User: The target is a DNA starvation/stationary phase protection protein from Bacillota, or possibly one domain of it.

Target sequence: MKKLNTYLANLAFGNVKLHNLHWNLEGSQFKQVHEYLEVLYDEGFAYLDEVAELLKMQGITPLSSMKEYVAETTLSDLEQRSFTDREAIELALEYVKEMNEFALDVRKAADEEGNFYVANMMEDHSTAYLKHKWFLSSMLKNLK

Starting antibody Fv: VH: QITLKESGPTLVKPTQTLTLTCTVSGFSEGSFRDHWIRQPPGKALEWLGVIRGNGYPYYNAAFMSRLTITKDNSKNQVVLTMNNMDPVDTATYYCARIDLTVYENAYWGQGTLVTVSS VL: DIQMTQSPSSLSASVGDRVTITCKASQDIFLELAWYQQKPGKAPKLLIYDANERVTGVPDRFSGSGYGTDFTFTISSLQPEDIATYFCQQDLIYPWTFGQGTKLEIK

Predicted starting complex, target first:
Amino acid sequence: MKKLNTYLANLAFGNVKLHNLHWNLEGSQFKQVHEYLEVLYDEGFAYLDEVAELLKMQGITPLSSMKEYVAETTLSDLEQRSFTDREAIELALEYVKEMNEFALDVRKAADEEGNFYVANMMEDHSTAYLKHKWFLSSMLKNLK
Amino acid sequence: QITLKESGPTLVKPTQTLTLTCTVSGFSEGSFRDHWIRQPPGKALEWLGVIRGNGYPYYNAAFMSRLTITKDNSKNQVVLTMNNMDPVDTATYYCARIDLTVYENAYWGQGTLVTVSS
Amino acid sequence: DIQMTQSPSSLSASVGDRVTITCKASQDIFLELAWYQQKPGKAPKLLIYDANERVTGVPDRFSGSGYGTDFTFTISSLQPEDIATYFCQQDLIYPWTFGQGTKLEIK
Repeated sequence: MKKLNTYLANLAFGNVKLHNLHWNLEGSQFKQVHEYLEVLYDEGFAYLDEVAELLKMQGITPLSSMKEYVAETTLSDLEQRSFTDREAIELALEYVKEMNEFALDVRKAADEEGNFYVANMMEDHSTAYLKHKWFLSSMLKNLK
Repeated sequence: QITLKESGPTLVKPTQTLTLTCTVSGFSEGSFRDHWIRQPPGKALEWLGVIRGNGYPYYNAAFMSRLTITKDNSKNQVVLTMNNMDPVDTATYYCARIDLTVYENAYWGQGTLVTVSS
Repeated sequence: DIQMTQSPSSLSASVGDRVTITCKASQDIFLELAWYQQKPGKAPKLLIYDANERVTGVPDRFSGSGYGTDFTFTISSLQPEDIATYFCQQDLIYPWTFGQGTKLEIK
């Protein structure tokens, strides 16, 4: 359950990183990349609520402040700057892969504890991350 | 060009602690992960664990109780520590640096044979 | 953990032959499969990633295919320098797992 709270922190922290990319994008495929980043952070925000509520339902207090999120996240911060289409897609791909790795680690721990509600949720999130990996990888191959 | 070299003892007695250092040379951009992987003589490769650039590790559960991977980015070194060595741990130990986003960027060290015997 | 079962364990073929090696995953790994070449006394070398993507600089006689649980590695026309052990690896989930390898020899 501590890992699930760390995953929650990663969702919150990652949301800010995705918005940084979204706001500061400068590229010829701006609309496509800009809109896809929105898909990612909207999904990430929905996951944030799902995970926090699942923690509450299981009697665990969810991390609930920015100070806690910064202290507990395993993600690296992203400095504010301008991003090309290529840089934004690569950083989004990095985000998706890091989130998938951690979700599967949480799933493994939940499965060992017999916590199939957490395990099922992480499977669902992992499926979404794999689809995003496919889309982002394809977008990267098609860049000029 | 990125190169990796494993260094440390080649002979260890049972129950001793193995410490191997992977020294990475060359420039490396991107989201690299540093892995430790071993190959017992005549057997398949076994993944031991990985460490991210920010120091967060993932371990193979089979080794987790006696395995630690640490990283010193200022020295470009990745260190494997494995406690309570047993003769079954005799293997060639590799470090590998693999790009998270551009998979074709996979760089392996030449490996070091570690023999565990009395 | 995902088990990778590779066949055959060894293979003997003539220069110019088409060589095929198969790899089966114990569960769906989508396209998350790599193929490596390992020559005696050397570190593994990545040839194919994402099941079918050739690493830059790898000759086009090497190819991979498959999806899900069943994967194939092919050398279209075997060359003398292709003597090595070849193995598959899944990279979907930790721990990463490897096939036992196929030792390829020239007749």

Where is the site?

Expert: It covers a helical surface rich in charged residues, plus the Thr74 to Ser76 loop. H: and L: mark the antibody's heavy and light chains, target residues have no prefix, and numbering is sequential along each chain. All structures and binding effects here are computed, not measured.

User: What does H:Thr101Val/H:Val102Tyr do?

Expert: This mutant ranks far better and becomes the template. H:Val102 has no steady partner, whereas tyrosine hydrogen-bonds to Arg86 and Glu90 and rests against Leu140. H:Val101 gives up threonine's contact with Leu93, keeps Glu94 and adds a backbone hydrogen bond to Lys97. Tyrosine's reach plausibly helps, but neither mutation is isolated.

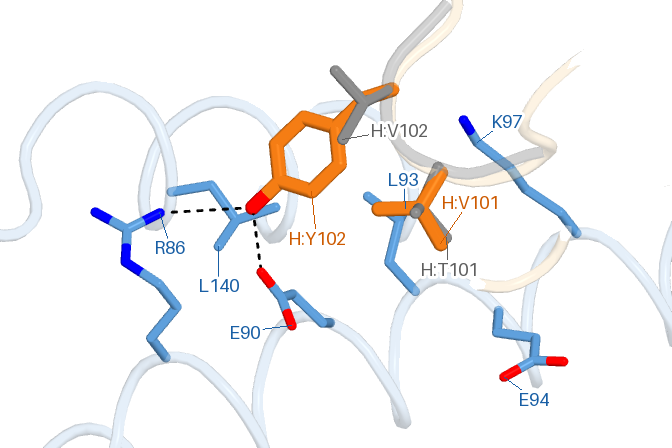
H:Thr101Val/H:Val102Tyr near Arg86, Glu90, Glu94 and Leu140, with old side chains gray, new ones orange and target residues blue. In every panel, a dashed line is a polar contact in that particular model; the description keeps to bonds found in a majority of the models.

User: And H:Arg52Pro/H:Tyr58Met?

Expert: It is predicted to bind worse. Proline loses arginine's hydrogen bonding to Thr74 and salt bridge to Glu101, while methionine touches Phe102 instead of Asp105. This acidic patch probably favors keeping the arginine.

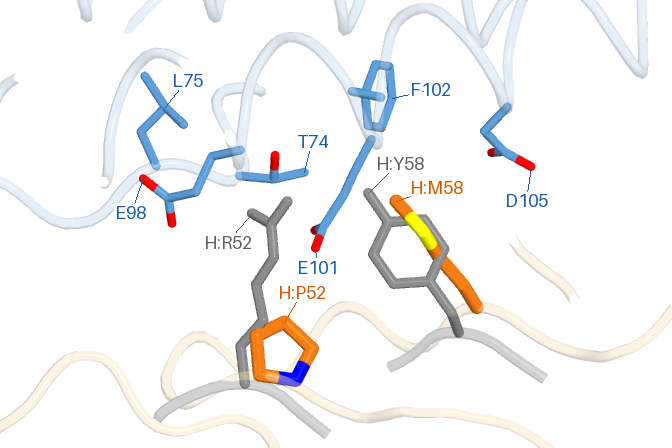
H:Arg52Pro/H:Tyr58Met with Thr74, Glu101, Phe102 and Asp105.

User: How does H:Tyr102Trp/L:Phe30Leu fare?

Expert: The modelled interface deteriorates. Tryptophan retains Glu90 and Leu140 but, lacking the hydroxyl, no longer hydrogen-bonds to Arg86. The smaller L:Leu30 hardly reaches Leu130, which phenylalanine covers. Either loss could matter.

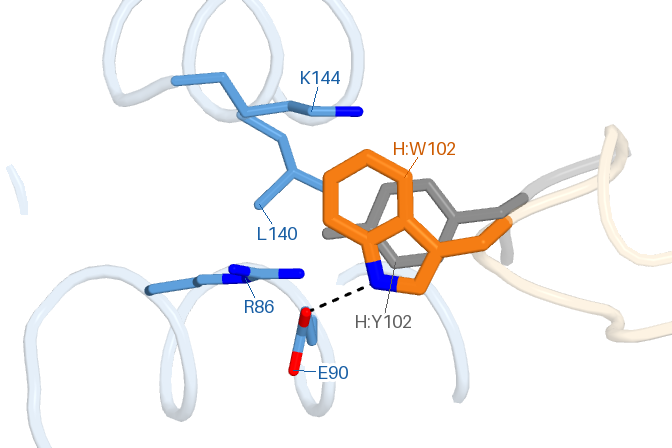
H:Tyr102Trp beside Arg86, Glu90 and Leu140.

User: What about H:Tyr58Arg/L:Glu32Asp?

Expert: It ranks far worse. Arginine replaces tyrosine's contact at Asp105 with salt bridges to Glu101 and Asp105, and the shorter L:Asp32 still pairs with Lys133. However, H:Arg52 and L:Tyr94 lose their bonds to Glu101, so the new arginine may compete with existing partners.

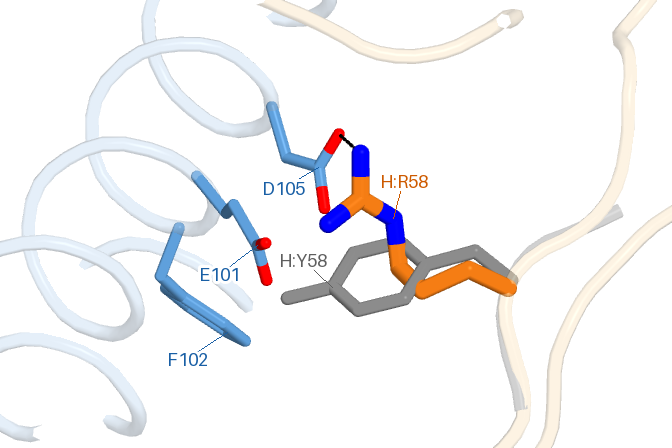
H:Tyr58Arg with Glu101, Phe102 and Asp105.

User: And H:Tyr102Glu/L:Glu53Leu?

Expert: The pair is predicted to be harmful. H:Glu102 still meets Leu140 but loses tyrosine's hydrogen bonds to Arg86 and Glu90. The uncharged L:Leu53 cannot keep the salt bridge to Lys141.

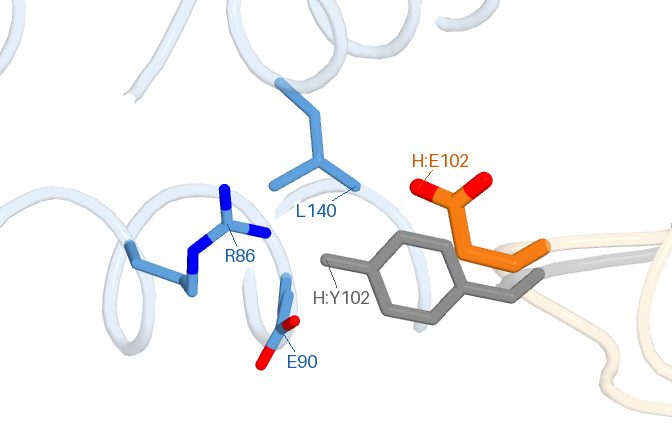
H:Tyr102Glu near Arg86, Glu90 and Leu140.

User: What happens with H:Leu100His/L:Glu32Gln?

Expert: Predicted binding is far worse. Histidine holds on to Lys97 but loses leucine's contact with Glu94, and neutral glutamine forfeits the salt bridge to Lys133. Poorer fit and lost charge pairing may both contribute.

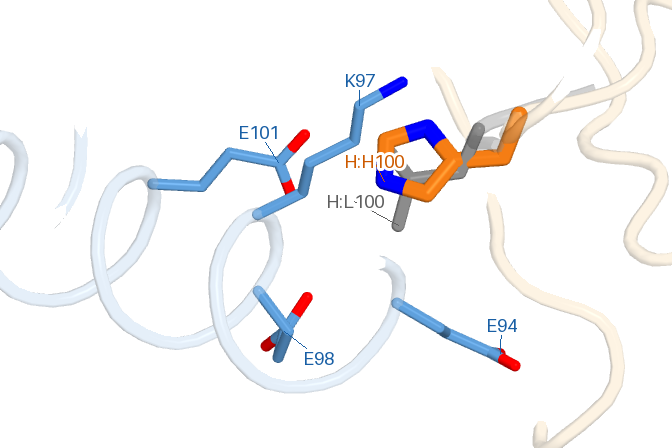
H:Leu100His among Glu94, Lys97, Glu98 and Glu101.

User: How about H:Asn54Tyr/H:Val101Glu?

Expert: This one ranks far worse, and its placement is too uncertain to read contacts from. In the template, H:Asn54 hydrogen-bonds to Ser76 and the Thr74 backbone, and H:Val101 lies against Glu94. Crowding at the loop and repulsion between acids are possible causes.

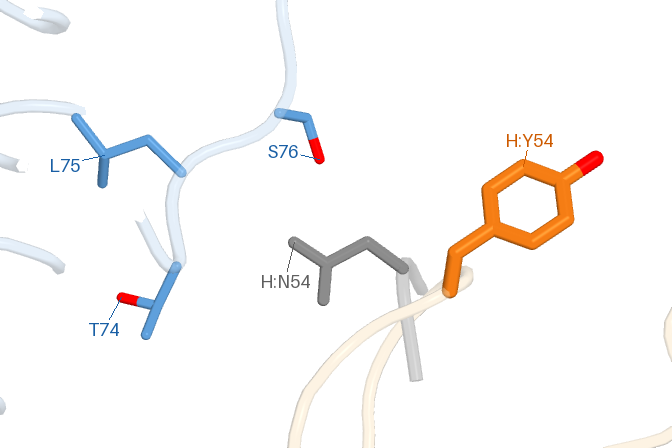
H:Asn54Tyr overlaid on the template's pose, beside Thr74, Leu75 and Ser76.

User: And H:Ser31His/L:Ile93Gln?

Expert: The modelled interface improves, making this the template. Histidine spans Glu90 and Glu94, where serine reaches only Glu94. Glutamine merely grazes isoleucine's partner, Leu104. The ring's wider coverage may help, though the credit cannot be divided.

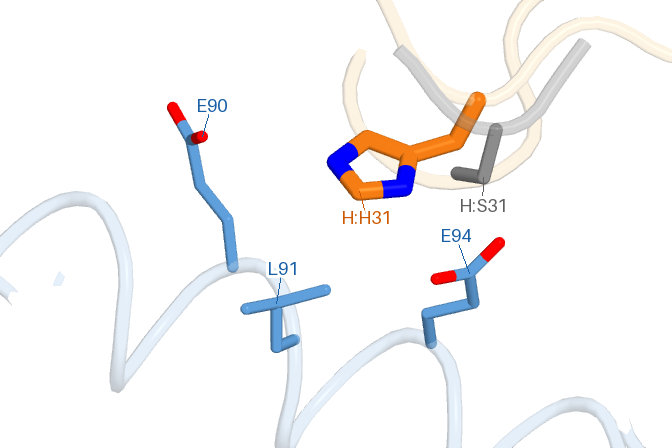
H:Ser31His with Glu90, Leu91 and Glu94.

User: What does H:Tyr103Glu do?

Expert: It is predicted to be helpful and joins the template. Tyrosine only brushes Lys97, whereas glutamate forms salt bridges to both Lys97 and Lys133. This CDR-H3 mutation earns the credit alone, probably because its negative charge complements the neighboring lysines.

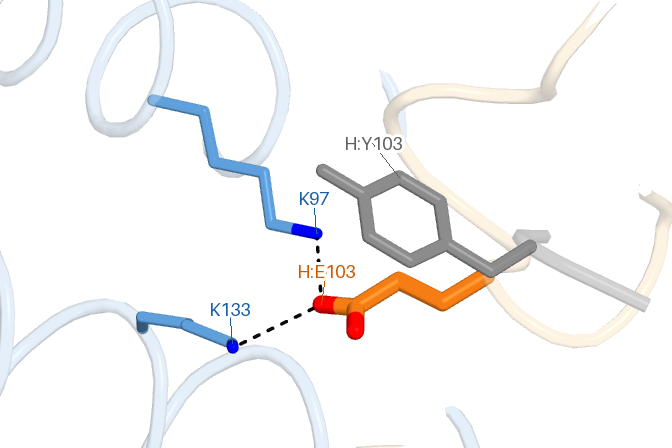
H:Tyr103Glu with Lys97 and Lys133.

User: How does H:His31Ser/H:Leu100Tyr compare?

Expert: It ranks worse. Tyrosine extends leucine's contacts to Glu98 and Glu101, adding hydrogen bonds, but serine gives up Glu90, and H:Val101 loses Glu94. The larger ring may disturb its neighbors.

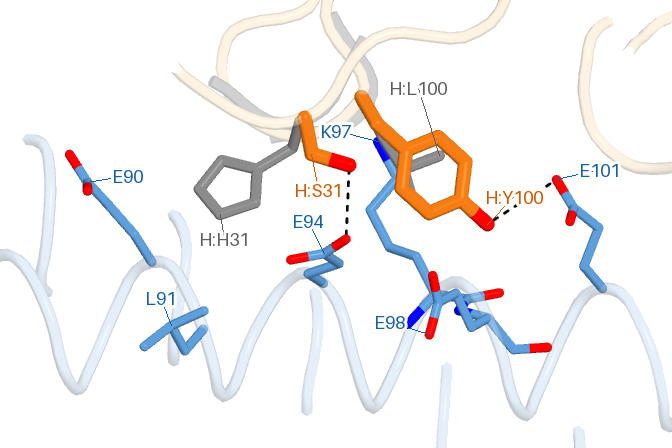
H:His31Ser/H:Leu100Tyr near Glu90, Glu94, Lys97, Glu98 and Glu101.

User: And H:Val101Tyr alone?

Expert: The modelled interface deteriorates sharply. Tyrosine keeps valine's contact with Glu90 and hydrogen-bonds to Glu94, but H:Tyr102 no longer nestles against Glu90, and L:Asp50 loses its salt bridge to Lys133. The position seems too tight for a ring.

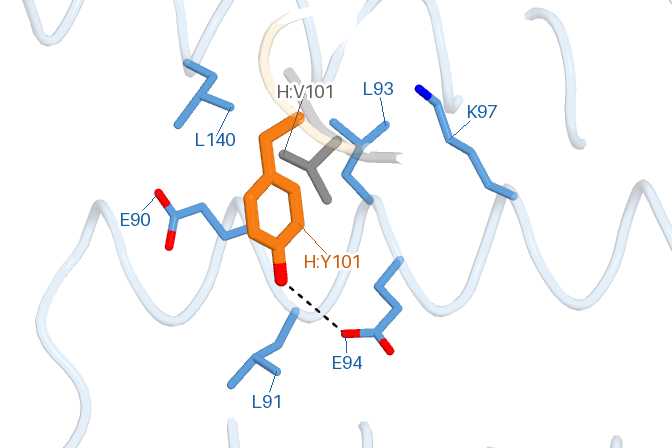
H:Val101Tyr among Glu90, Leu93, Glu94 and Lys97.

User: What about H:Asn54Phe/H:Tyr56His?

Expert: This CDR-H2 mutant is predicted to bind worse. Phenylalanine touches Ser76 but cannot reproduce asparagine's hydrogen bonds. Histidine loses tyrosine's contact with Phe102 and scarcely reaches Thr74, suggesting a looser hold on the loop.

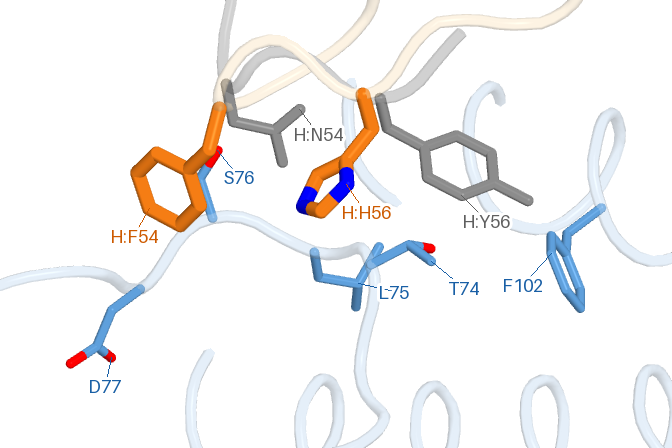
H:Asn54Phe/H:Tyr56His beside Thr74, Ser76 and Phe102.

User: And H:His31Ser/H:Tyr58Gly?

Expert: It is predicted to be harmless, ranking about the same, so the template stays. Serine keeps Glu94 but not Glu90, and glycine drops tyrosine's contact with Asp105. Apparently neither ring is essential.

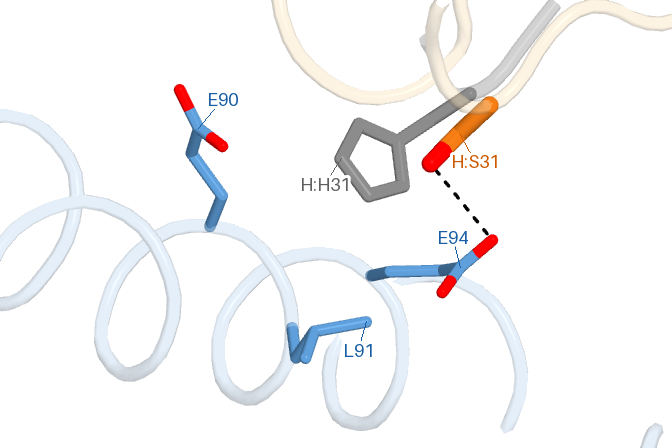
H:His31Ser near Glu90, Leu91 and Glu94.

User: What comes of L:Pro95Tyr?

Expert: It ranks worse. Proline in CDR-L3 only skims Lys108, while tyrosine hydrogen-bonds to Asp105. In exchange, L:Tyr94 loses its hydrogen bond to Glu101, H:Tyr56 loses Phe102 and H:Tyr58 loses Asp105. Proline's rigidity may keep its neighbors positioned.

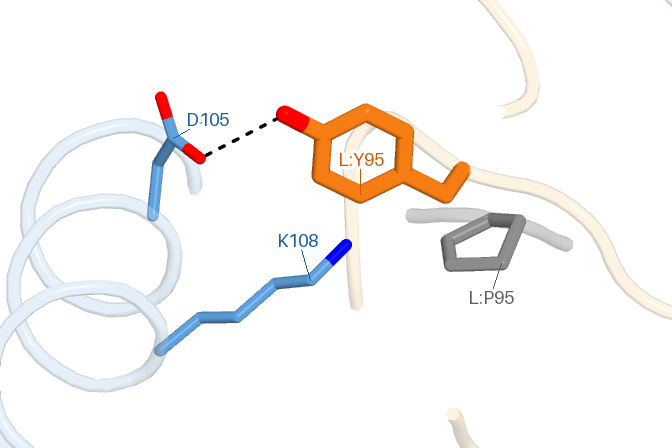
L:Pro95Tyr with Asp105 and Lys108.

User: How does H:Val101Arg fare?

Expert: The mutation is predicted to be harmful. Arginine adds salt bridges to valine's partners, Glu90 and Glu94, but H:His31 loses its contact with Glu94. Matching charge seemingly fails to offset the bulk.

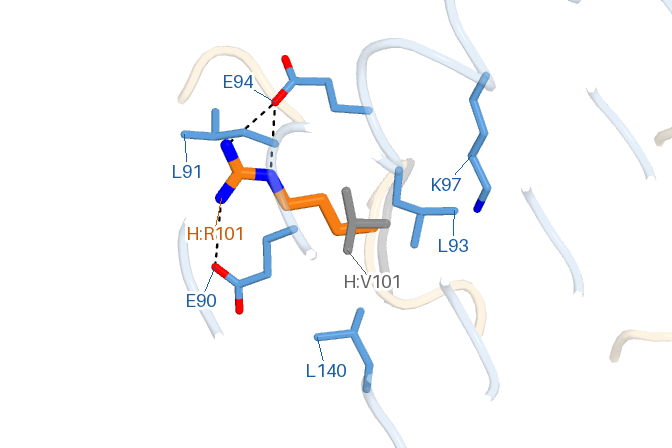
H:Val101Arg among Glu90, Leu93, Glu94 and Lys97.

User: And H:Tyr56Gly/H:Tyr102Asp?

Expert: The modelled interface deteriorates. Neither replacement has a steady partner: glycine abandons Thr74 and Phe102, and aspartate abandons Arg86, Glu90 and Leu140. Both probably lack the necessary reach.

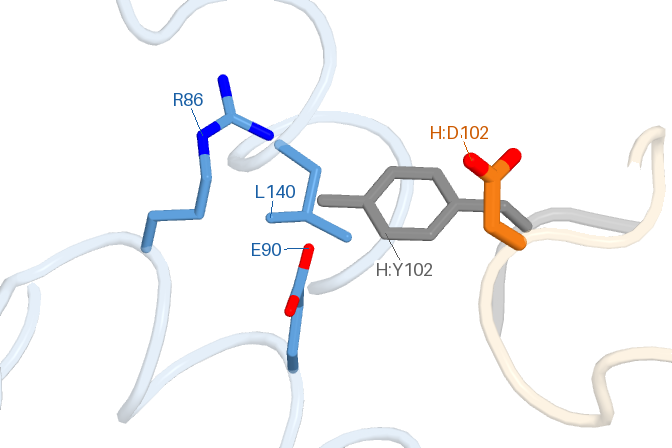
H:Tyr102Asp beside Arg86, Glu90 and Leu140.

User: What about H:Asn54Phe/L:Pro95Glu?

Expert: Predicted binding is worse. Phenylalanine lies along Thr74, Leu75 and Ser76 without asparagine's hydrogen bonds. Glutamate turns proline's faint contact with Lys108 into a salt bridge, but H:Arg33 loses its bridge to Glu98, and H:Tyr56 leaves Phe102. The losses appear to outweigh the gains.

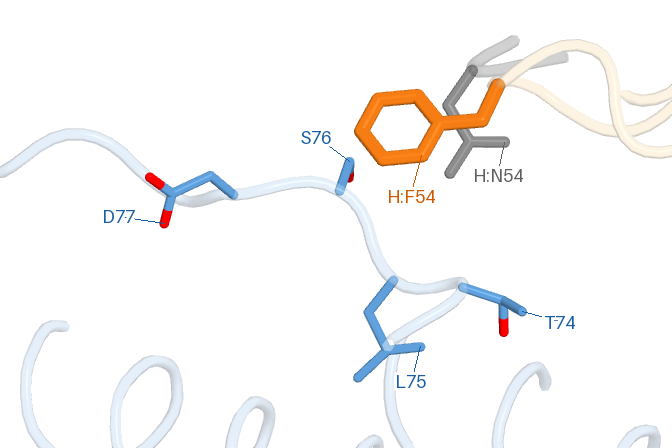
H:Asn54Phe near Thr74, Leu75 and Ser76.

User: Which design ranks best overall?

Expert: The template carrying H:Ser31His/H:Thr101Val/H:Val102Tyr/H:Tyr103Glu/L:Ile93Gln. It ranks far better than the start, and its interface is confidently modelled.

Its sequence: VH: QITLKESGPTLVKPTQTLTLTCTVSGFSEGHFRDHWIRQPPGKALEWLGVIRGNGYPYYNAAFMSRLTITKDNSKNQVVLTMNNMDPVDTATYYCARIDLVYEENAYWGQGTLVTVSS VL: DIQMTQSPSSLSASVGDRVTITCKASQDIFLELAWYQQKPGKAPKLLIYDANERVTGVPDRFSGSGYGTDFTFTISSLQPEDIATYFCQQDLQYPWTFGQGTKLEIK

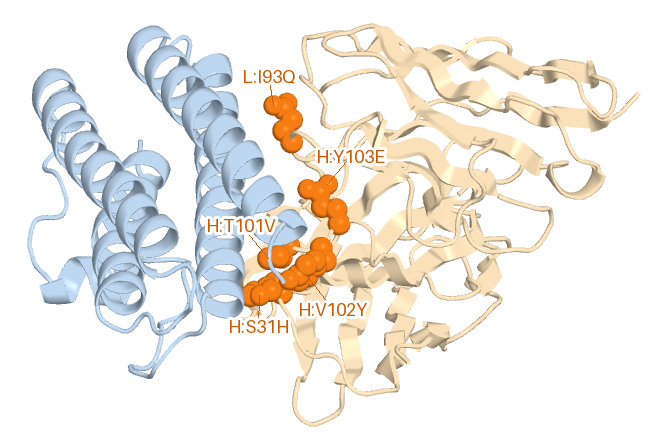
The whole final complex, with the target pale blue, the binder pale orange and side chains differing from the start as orange spheres.

User: What does this target want from a binder?

Expert: In CDR-H3, the predictions favor leucine at H:100, compact valine at H:101, tyrosine at H:102 reaching Arg86, Glu90 and Leu140, and glutamate at H:103 between Lys97 and Lys133.

Around these, they favor complementary charges: H:Arg33 and H:Arg52 facing Glu98 and Glu101, L:Glu32 and L:Asp50 facing Lys133, and L:Glu53 facing Lys141. The target's loop appears to suit small, polar H:Asn54 and aromatic H:Tyr56, while L:Phe30 covers Leu130 and L:Pro95 may steady L:Tyr94. Only H:101, H:103 and L:95 are varied alone, so the other preferences are less certain.

The predictions argue against bulk at H:101, rings at H:54, and replacing H:Tyr102, L:Glu32 or L:Pro95. They also caution against adding salt bridges or hydrogen bonds that displace a neighbor's contacts.